Interviewer: How does a nanobody grip a helical surface where exposed leucines lie among charged side chains? That is the problem posed by YcgZ, a putative two-component-system connector protein from Mixta.

The target sequence is: MMQQQRWTPEAGCKPVQPYAMADSTIPTRQETLGQVVEDILRAGQSVNRKAICSRLLVKLDGAAGTEMETHYHGLLALVLGRE

The starting nanobody is: QVQLQESGGGLVQAGGSLRLSCAASERTFEFYVYGWFRQGPGKEREFAAAINSLDGSTYYADSVKGRFTISRDNDKNTVYLQMNSLKPDDTAVYYCAADVIDDDGTYYDESDFSYWGQGTQVTVSS

Folding the sequences together gives this model.
Amino acid sequence: MMQQQRWTPEAGCKPVQPYAMADSTIPTRQETLGQVVEDILRAGQSVNRKAICSRLLVKLDGAAGTEMETHYHGLLALVLGRE
Amino acid sequence: QVQLQESGGGLVQAGGSLRLSCAASERTFEFYVYGWFRQGPGKEREFAAAINSLDGSTYYADSVKGRFTISRDNDKNTVYLQMNSLKPDDTAVYYCAADVIDDDGTYYDESDFSYWGQGTQVTVSS
Repeated sequence: MMQQQRWTPEAGCKPVQPYAMADSTIPTRQETLGQVVEDILRAGQSVNRKAICSRLLVKLDGAAGTEMETHYHGLLALVLGRE
Repeated sequence: QVQLQESGGGLVQAGGSLRLSCAASERTFEFYVYGWFRQGPGKEREFAAAINSLDGSTYYADSVKGRFTISRDNDKNTVYLQMNSLKPDDTAVYYCAADVIDDDGTYYDESDFSYWGQGTQVTVSS
């Protein structure tokens, strides 16, 4: 006696694609801020300007000498109202 | 991680002057507020002065206003406290403190500062 149930996907699940390694790896401001806010919330912390800036400062320190440095610096200027 | 190192403390006669320095780690100096707090014998630690490194705004306790001047040198990642017209009541351990700039913050309360130096003793004799 053989009992077998198969799940058939109802939706067109996208095949797994490798992440691009080209210039498109620089995130948008929205993508970075979204990730920062998610990280704050997952840590059980309140979302506010200080929390966002604190996380961006860690990222900026780790990005010294890279294209990401300008990206994080611009976000800090935005959050601190200096744009 | 901000690391802070104070220097310049010592013994000085009443009416004299002393300059304290606080060296901070280099990377993101301009995005911090820096403050000086002091703790006299048998007293609670109290706010003395603070500076917003980004726009240079300064803040002083009433007890030191007009006598103390806080300044910064962003190129050297250093904050200074120039103390003039010193009084015996200014005798204290002076602590440098720092935190990320918070436009909604007050910077007068030690709970607003996450990073602290070890302190430097200032003694003002009669």

Designer: It has to cover greasy surface without burying charges unpaired. At the start, binder Phe31 in CDR1 lies against target Leu57, His73, Leu76 and Leu80, while Asp99 in CDR3 pairs with target Lys50. Numbering runs sequentially along each chain, not by an antibody scheme. All structures and changes in binding here are computed, not measured.

Interviewer: Each design builds on the best so far, the incumbent. What comes of Ile101 to Asp with Asp103 to Asn, in CDR3?

Designer: It ranks about level, so the incumbent stays. Position 101 gives up most of its packing against target Leu80, which 103 still only grazes. A new hydrogen bond from binder Ser53 to target Arg82 may compensate.

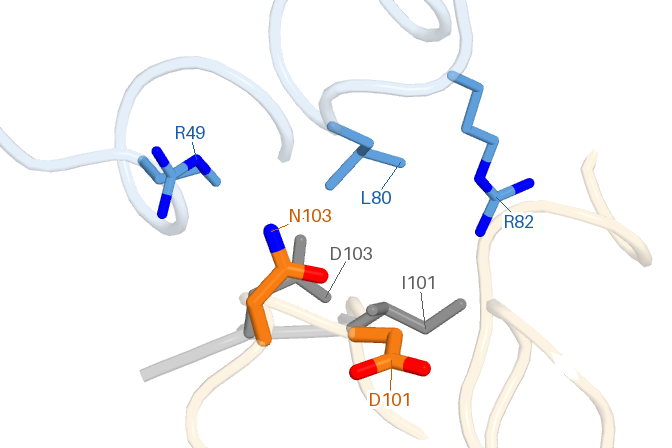
Ile101 to Asp and Asp103 to Asn near target Arg49, Leu80 and Arg82, with old side chains gray, new ones orange and target residues blue. Dashes in these pictures mark polar contacts in a single prediction; the text counts only contacts that most of the models share.

Interviewer: And Asp102 to Gln?

Designer: That ranks worse. Asp102 rests against target Lys50, and the variant has no reliable pose. Losing a negative charge beside that lysine is a plausible cause.

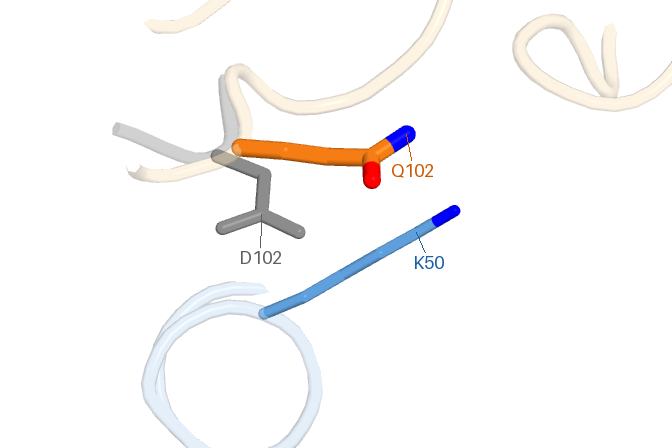
Asp102 to Gln beside target Lys50.

Interviewer: What about Arg27 to Lys with Asp102 to Thr?

Designer: Worse too, and its placement is uncertain. In CDR1, Arg27 forms salt bridges with target Asp61 and Glu69 and a hydrogen bond to the Leu60 backbone. Lysine may not reproduce that network, but either edit could be responsible.

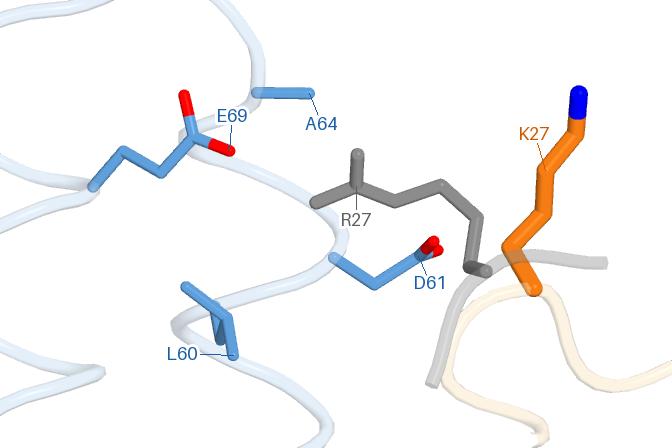
Arg27 to Lys near target Leu60, Asp61, Ala64 and Glu69.

Interviewer: How does Ile101 to Glu fare?

Designer: It ranks better and becomes the incumbent. The side chain leaves target Leu80 for Arg49, where its charge and reach probably suit. Binder Glu30 also gains a salt bridge to target Arg82, although Val100 slips off target Leu57.

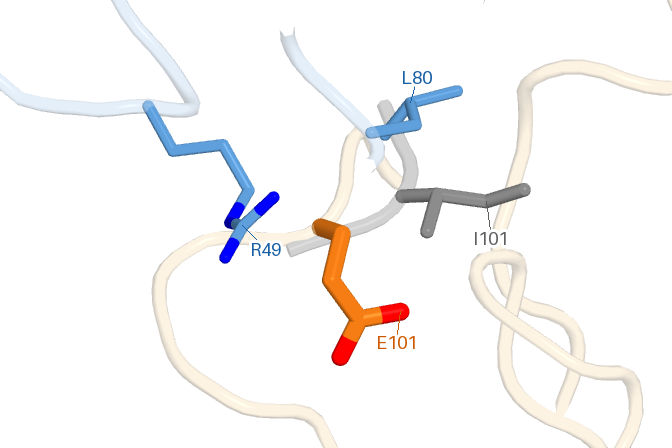
Ile101 to Glu with target Arg49 and Leu80.

Interviewer: Now take Arg27 to His, Phe31 to Trp, Tyr34 to Phe and Leu54 to Gly together.

Designer: The design ranks better, and all four carry forward. Trp31 covers the same leucines as Phe31, adds target Ala77 and hydrogen-bonds to His73, which a phenyl ring cannot do. His27 trades a salt bridge to target Glu69 for packing against Leu60, Asp61 and Ala64. In CDR2, Gly54 gives up target Leu80, while position 34 has no lasting contact either way. No single edit can take the credit.

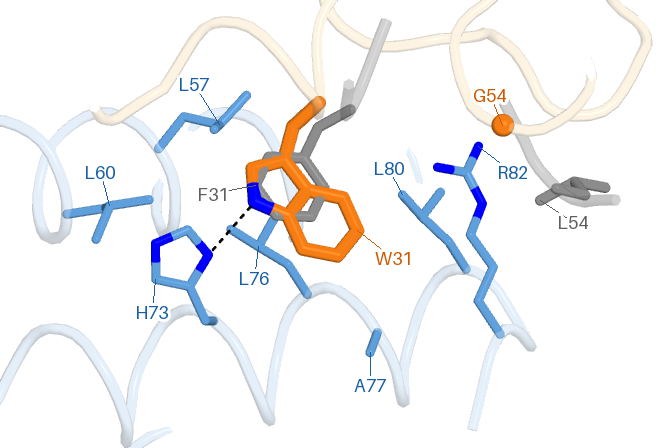
Phe31 to Trp and Leu54 to Gly near target Leu57, His73, Leu76, Ala77, Leu80 and Arg82.

Interviewer: What happens with Glu101 to Ile?

Designer: The reversal ranks far worse. Glu101 by now forms a salt bridge with target Arg82, and with isoleucine no dependable pose emerges. This incumbent seems to rely on that pairing.

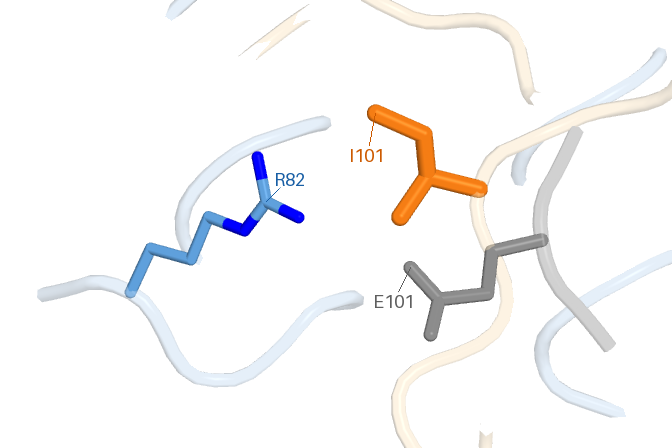
Glu101 to Ile beside target Arg82.

Interviewer: And Glu30 to Leu, in CDR1?

Designer: It ranks worse. Glutamate only brushes target His73, and leucine only brushes Arg82, so the contacts do not explain the drop.

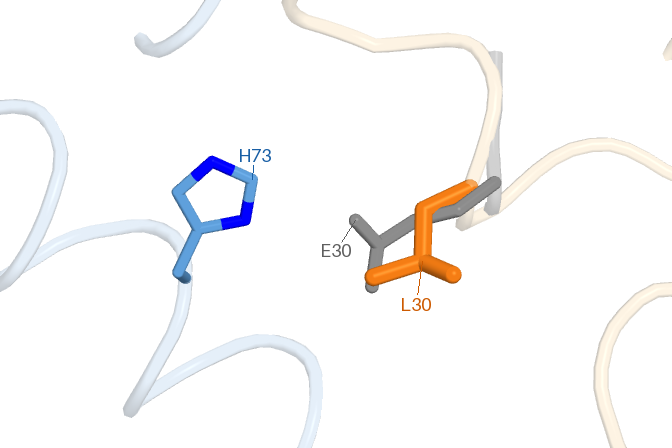
Glu30 to Leu near target His73.

Interviewer: What does Asp103 to Leu do?

Designer: That design ranks worse. Leucine packs against target Arg49 and Leu80, where aspartate hardly reached Arg49. But binder Gln1 and Thr28 lose contact with target Asp61, and Ser53 loses its bond to target Arg82. The added packing may not repay those losses and the missing charge.

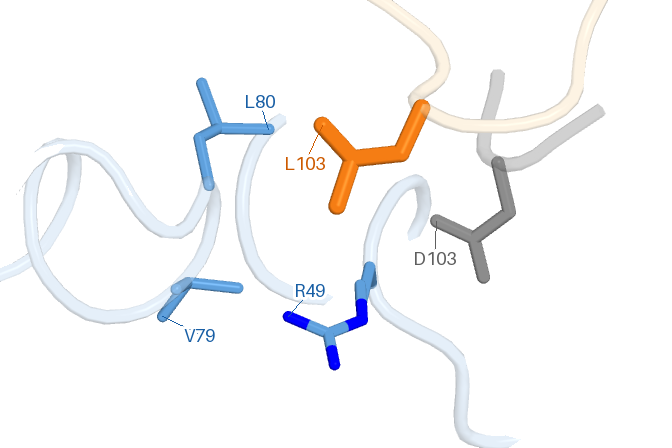
Asp103 to Leu with target Arg49, Val79 and Leu80.

Interviewer: How about Gly54 to Ser?

Designer: Serine ranks worse. Both residues merely skim target Arg82. Binder Val100 gains target Leu80 and Gln1 loses its backbone bond to target Asp61, but the cause is unclear.

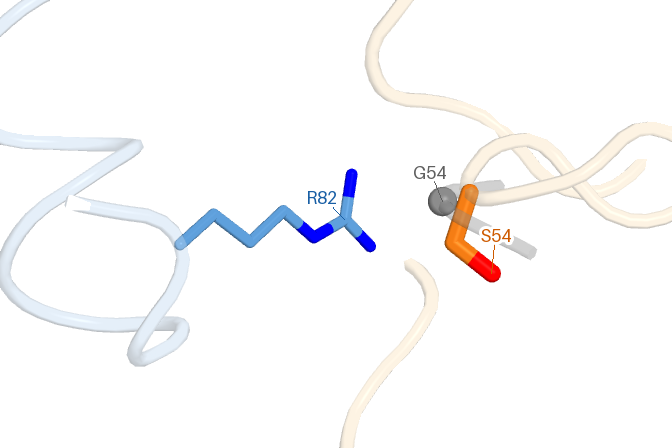
Gly54 to Ser near target Arg82.

Interviewer: Ser53 to Thr with Asp102 to Trp?

Designer: The pair ranks far worse, with no trustworthy pose. Ser53 hydrogen-bonds to target Arg82, and Asp102 lightly touches Lys50. Branching at 53, or bulk and lost charge at 102, could each do harm.

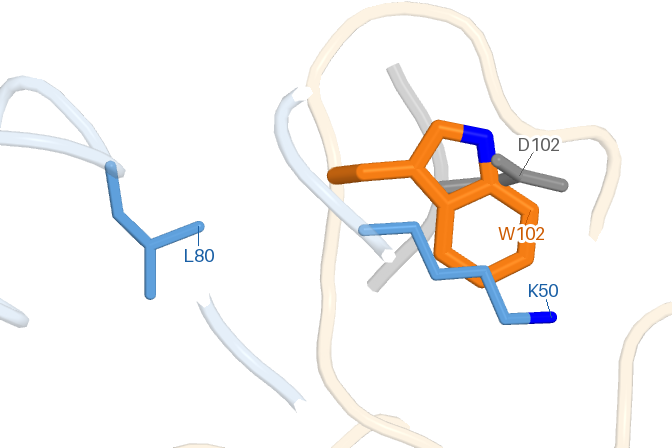
Asp102 to Trp near target Lys50 and Leu80.

Interviewer: What of Trp31 to Ser, Gly54 to Glu, Asp102 to Tyr and Asp103 to Ala?

Designer: Together they rank far worse, and the binder cannot be placed with confidence. Serine is too small to replace tryptophan across the target's leucines, and two acids near target Lys50 and Arg49 disappear. Those effects cannot be separated from each other or from the edit at 54.

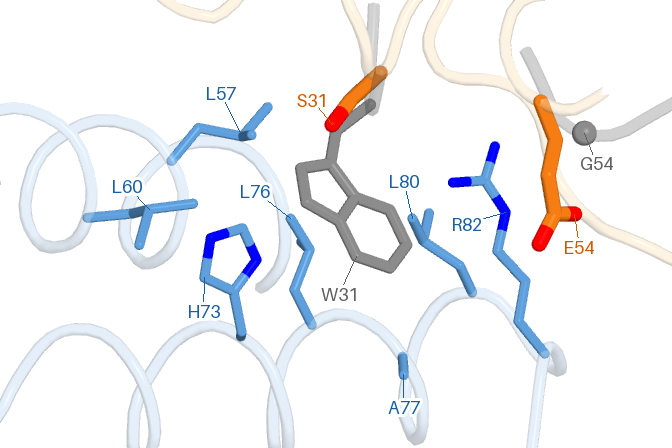
Trp31 to Ser and Gly54 to Glu near target Leu57, His73, Leu76, Leu80 and Arg82.

Interviewer: And Thr106 to Asp, further along CDR3?

Designer: The rank is essentially unchanged, so the edit is not kept. Neither residue holds a contact with the target, though binder Gln1 loses its bond to target Asp61.

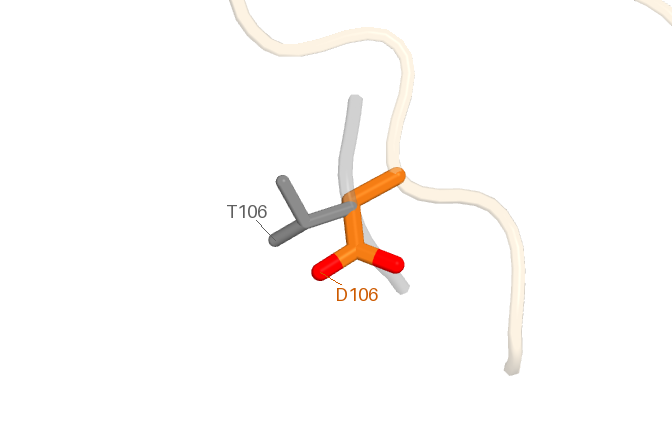
Thr106 to Asp, with no target residue close enough to draw.

Interviewer: Where does Glu101 to Ser land?

Designer: Far worse than the incumbent. Serine still hydrogen-bonds to target Arg82, but the salt bridge is gone, as are the bonds made by binder Gln1 and Ser53. A neutral polar contact apparently cannot replace the charge in this setting.

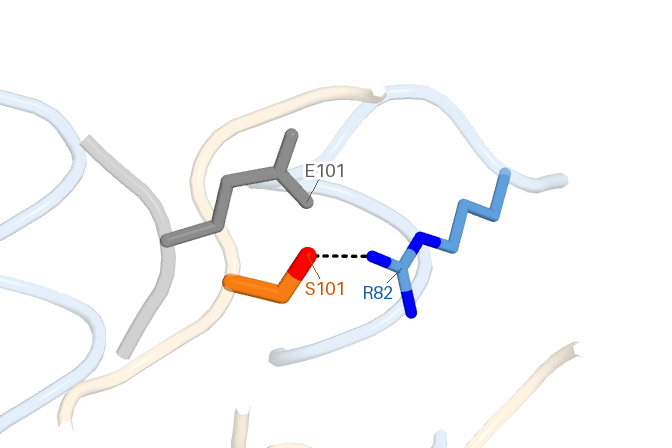
Glu101 to Ser beside target Arg82.

Interviewer: What about Val100 to Lys?

Designer: It ranks far worse and yields no convincing pose. Valine sits against target Cys53 and Leu57. Lysine would bring a long, charged chain onto that nonpolar spot, probably also repelling target Lys50.

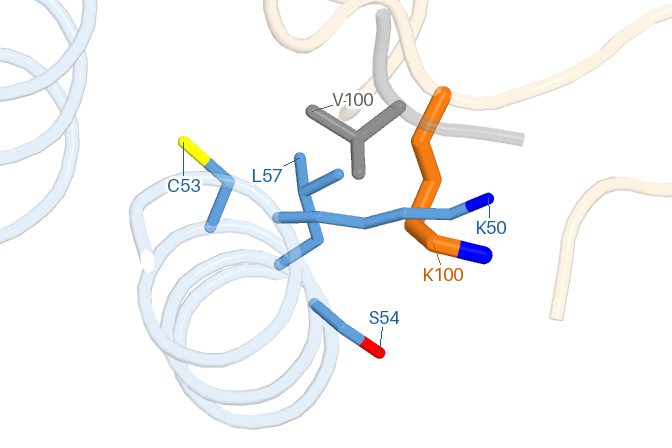
Val100 to Lys among target Lys50, Cys53, Ser54 and Leu57.

Interviewer: And Tyr32 to Leu, in CDR1?

Designer: This one ranks better and is the new incumbent. Leucine touches target Leu57 more lightly than tyrosine does, and binder Trp31 loses that contact, while Asp102 settles against target Lys50. A smaller residue may let the loops seat differently, but the contacts do not clearly explain the gain.

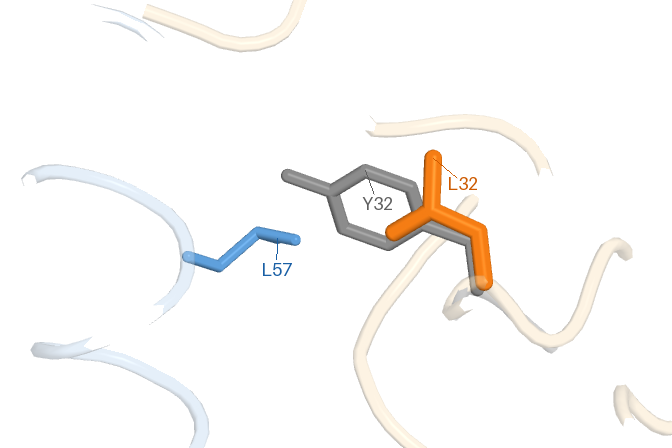
Tyr32 to Leu beside target Leu57.

Interviewer: How does Glu101 to Ile do together with Thr106 to Asp?

Designer: The combination ranks better, and both edits are kept. Ile101 packs against target Leu80, and binder Asp103 takes over the salt bridge to target Arg82. Asp106 still makes no stable contact. Earlier, Ile101 alone ranked far worse and Asp106 alone made no difference. The handover may free position 101 for packing, but whether Asp106, Leu32 or both enable it is unresolved.

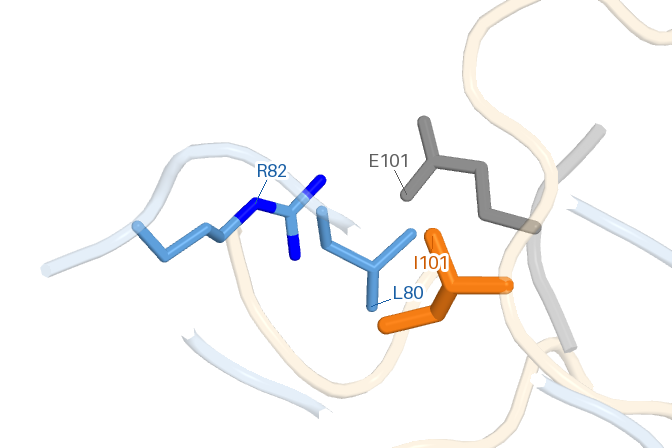
Glu101 to Ile with target Leu80 and Arg82.

Interviewer: What does Val100 to Trp give?

Designer: A design that ranks far worse, with no secure pose. Valine fits against target Cys53, Ser54 and Leu57, where there is probably too little room for an indole ring.

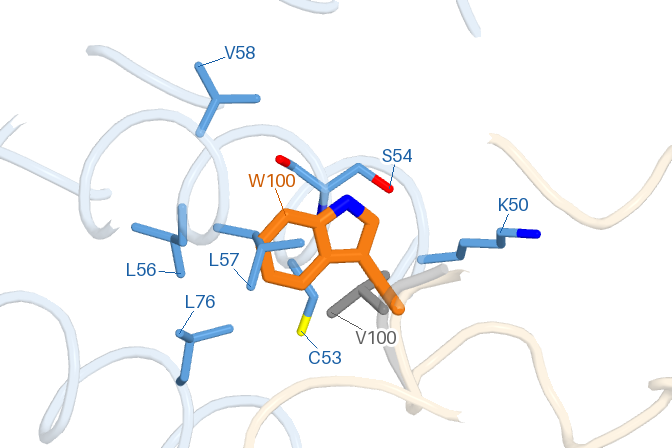
Val100 to Trp, laid onto the earlier design's pose, near target Lys50, Cys53, Ser54 and Leu57.

Interviewer: And Trp31 to Val?

Designer: That also ranks far worse, and its placement is unresolved. Tryptophan spans target His73, Leu76, Ala77 and Leu80. Valine is hydrophobic too, but it cannot hydrogen-bond to His73 and is likely too short to cover the patch.

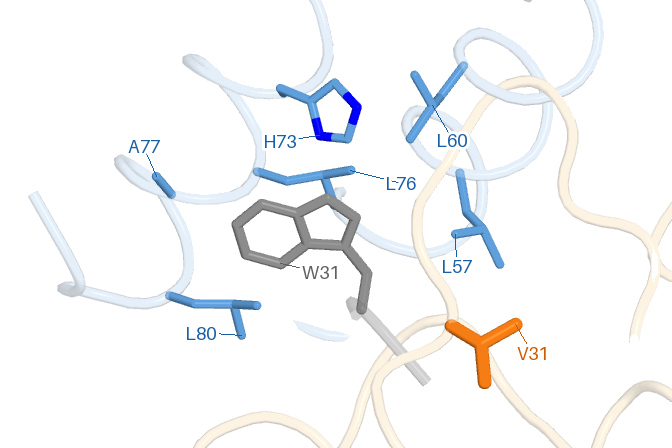
Trp31 to Val, laid onto the earlier design's pose, near target His73, Leu76, Ala77 and Leu80.

Interviewer: Which design comes out best overall?

Designer: The one carrying Arg27 to His, Phe31 to Trp, Tyr32 to Leu, Tyr34 to Phe, Leu54 to Gly and Thr106 to Asp, with Ile101 restored. It ranks far better than the start, and its interface is predicted with confidence.

Its sequence is: QVQLQESGGGLVQAGGSLRLSCAASEHTFEWLVFGWFRQGPGKEREFAAAINSGDGSTYYADSVKGRFTISRDNDKNTVYLQMNSLKPDDTAVYYCAADVIDDDGDYYDESDFSYWGQGTQVTVSS

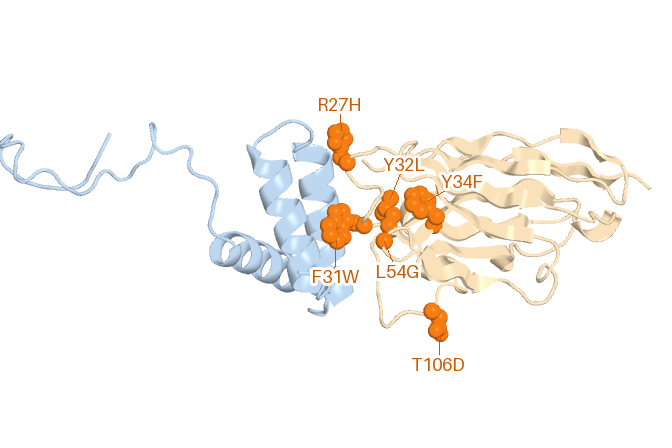
The whole final complex, with the target pale blue, the binder pale orange and side chains that differ from the start as orange spheres.

Interviewer: So what does this target want from a binder?

Designer: The predictions favor a hydrophobic center with a large aromatic at 31, here a tryptophan that also bonds to target His73, and a compact nonpolar residue at 100. Binder Thr28, Leu32 and Tyr115 cover target Leu57. At one edge, binder His27 and the Gln1 backbone hydrogen-bond to target Glu69 and Asp61, respectively.

They also favor acids facing the target's basic residues: Asp99 and Asp102 by Lys50, and a salt bridge to Arg82 from position 101 or 103. Isoleucine at 101 comes out ahead of glutamate only in the design where Asp103 supplies that bridge. The edits to avoid are those that shrink 31, put bulk or positive charge at 100, or strip acids from CDR3 without a replacement. Even lightly engaged positions matter, since Glu30 outranks leucine and Gly54 outranks serine.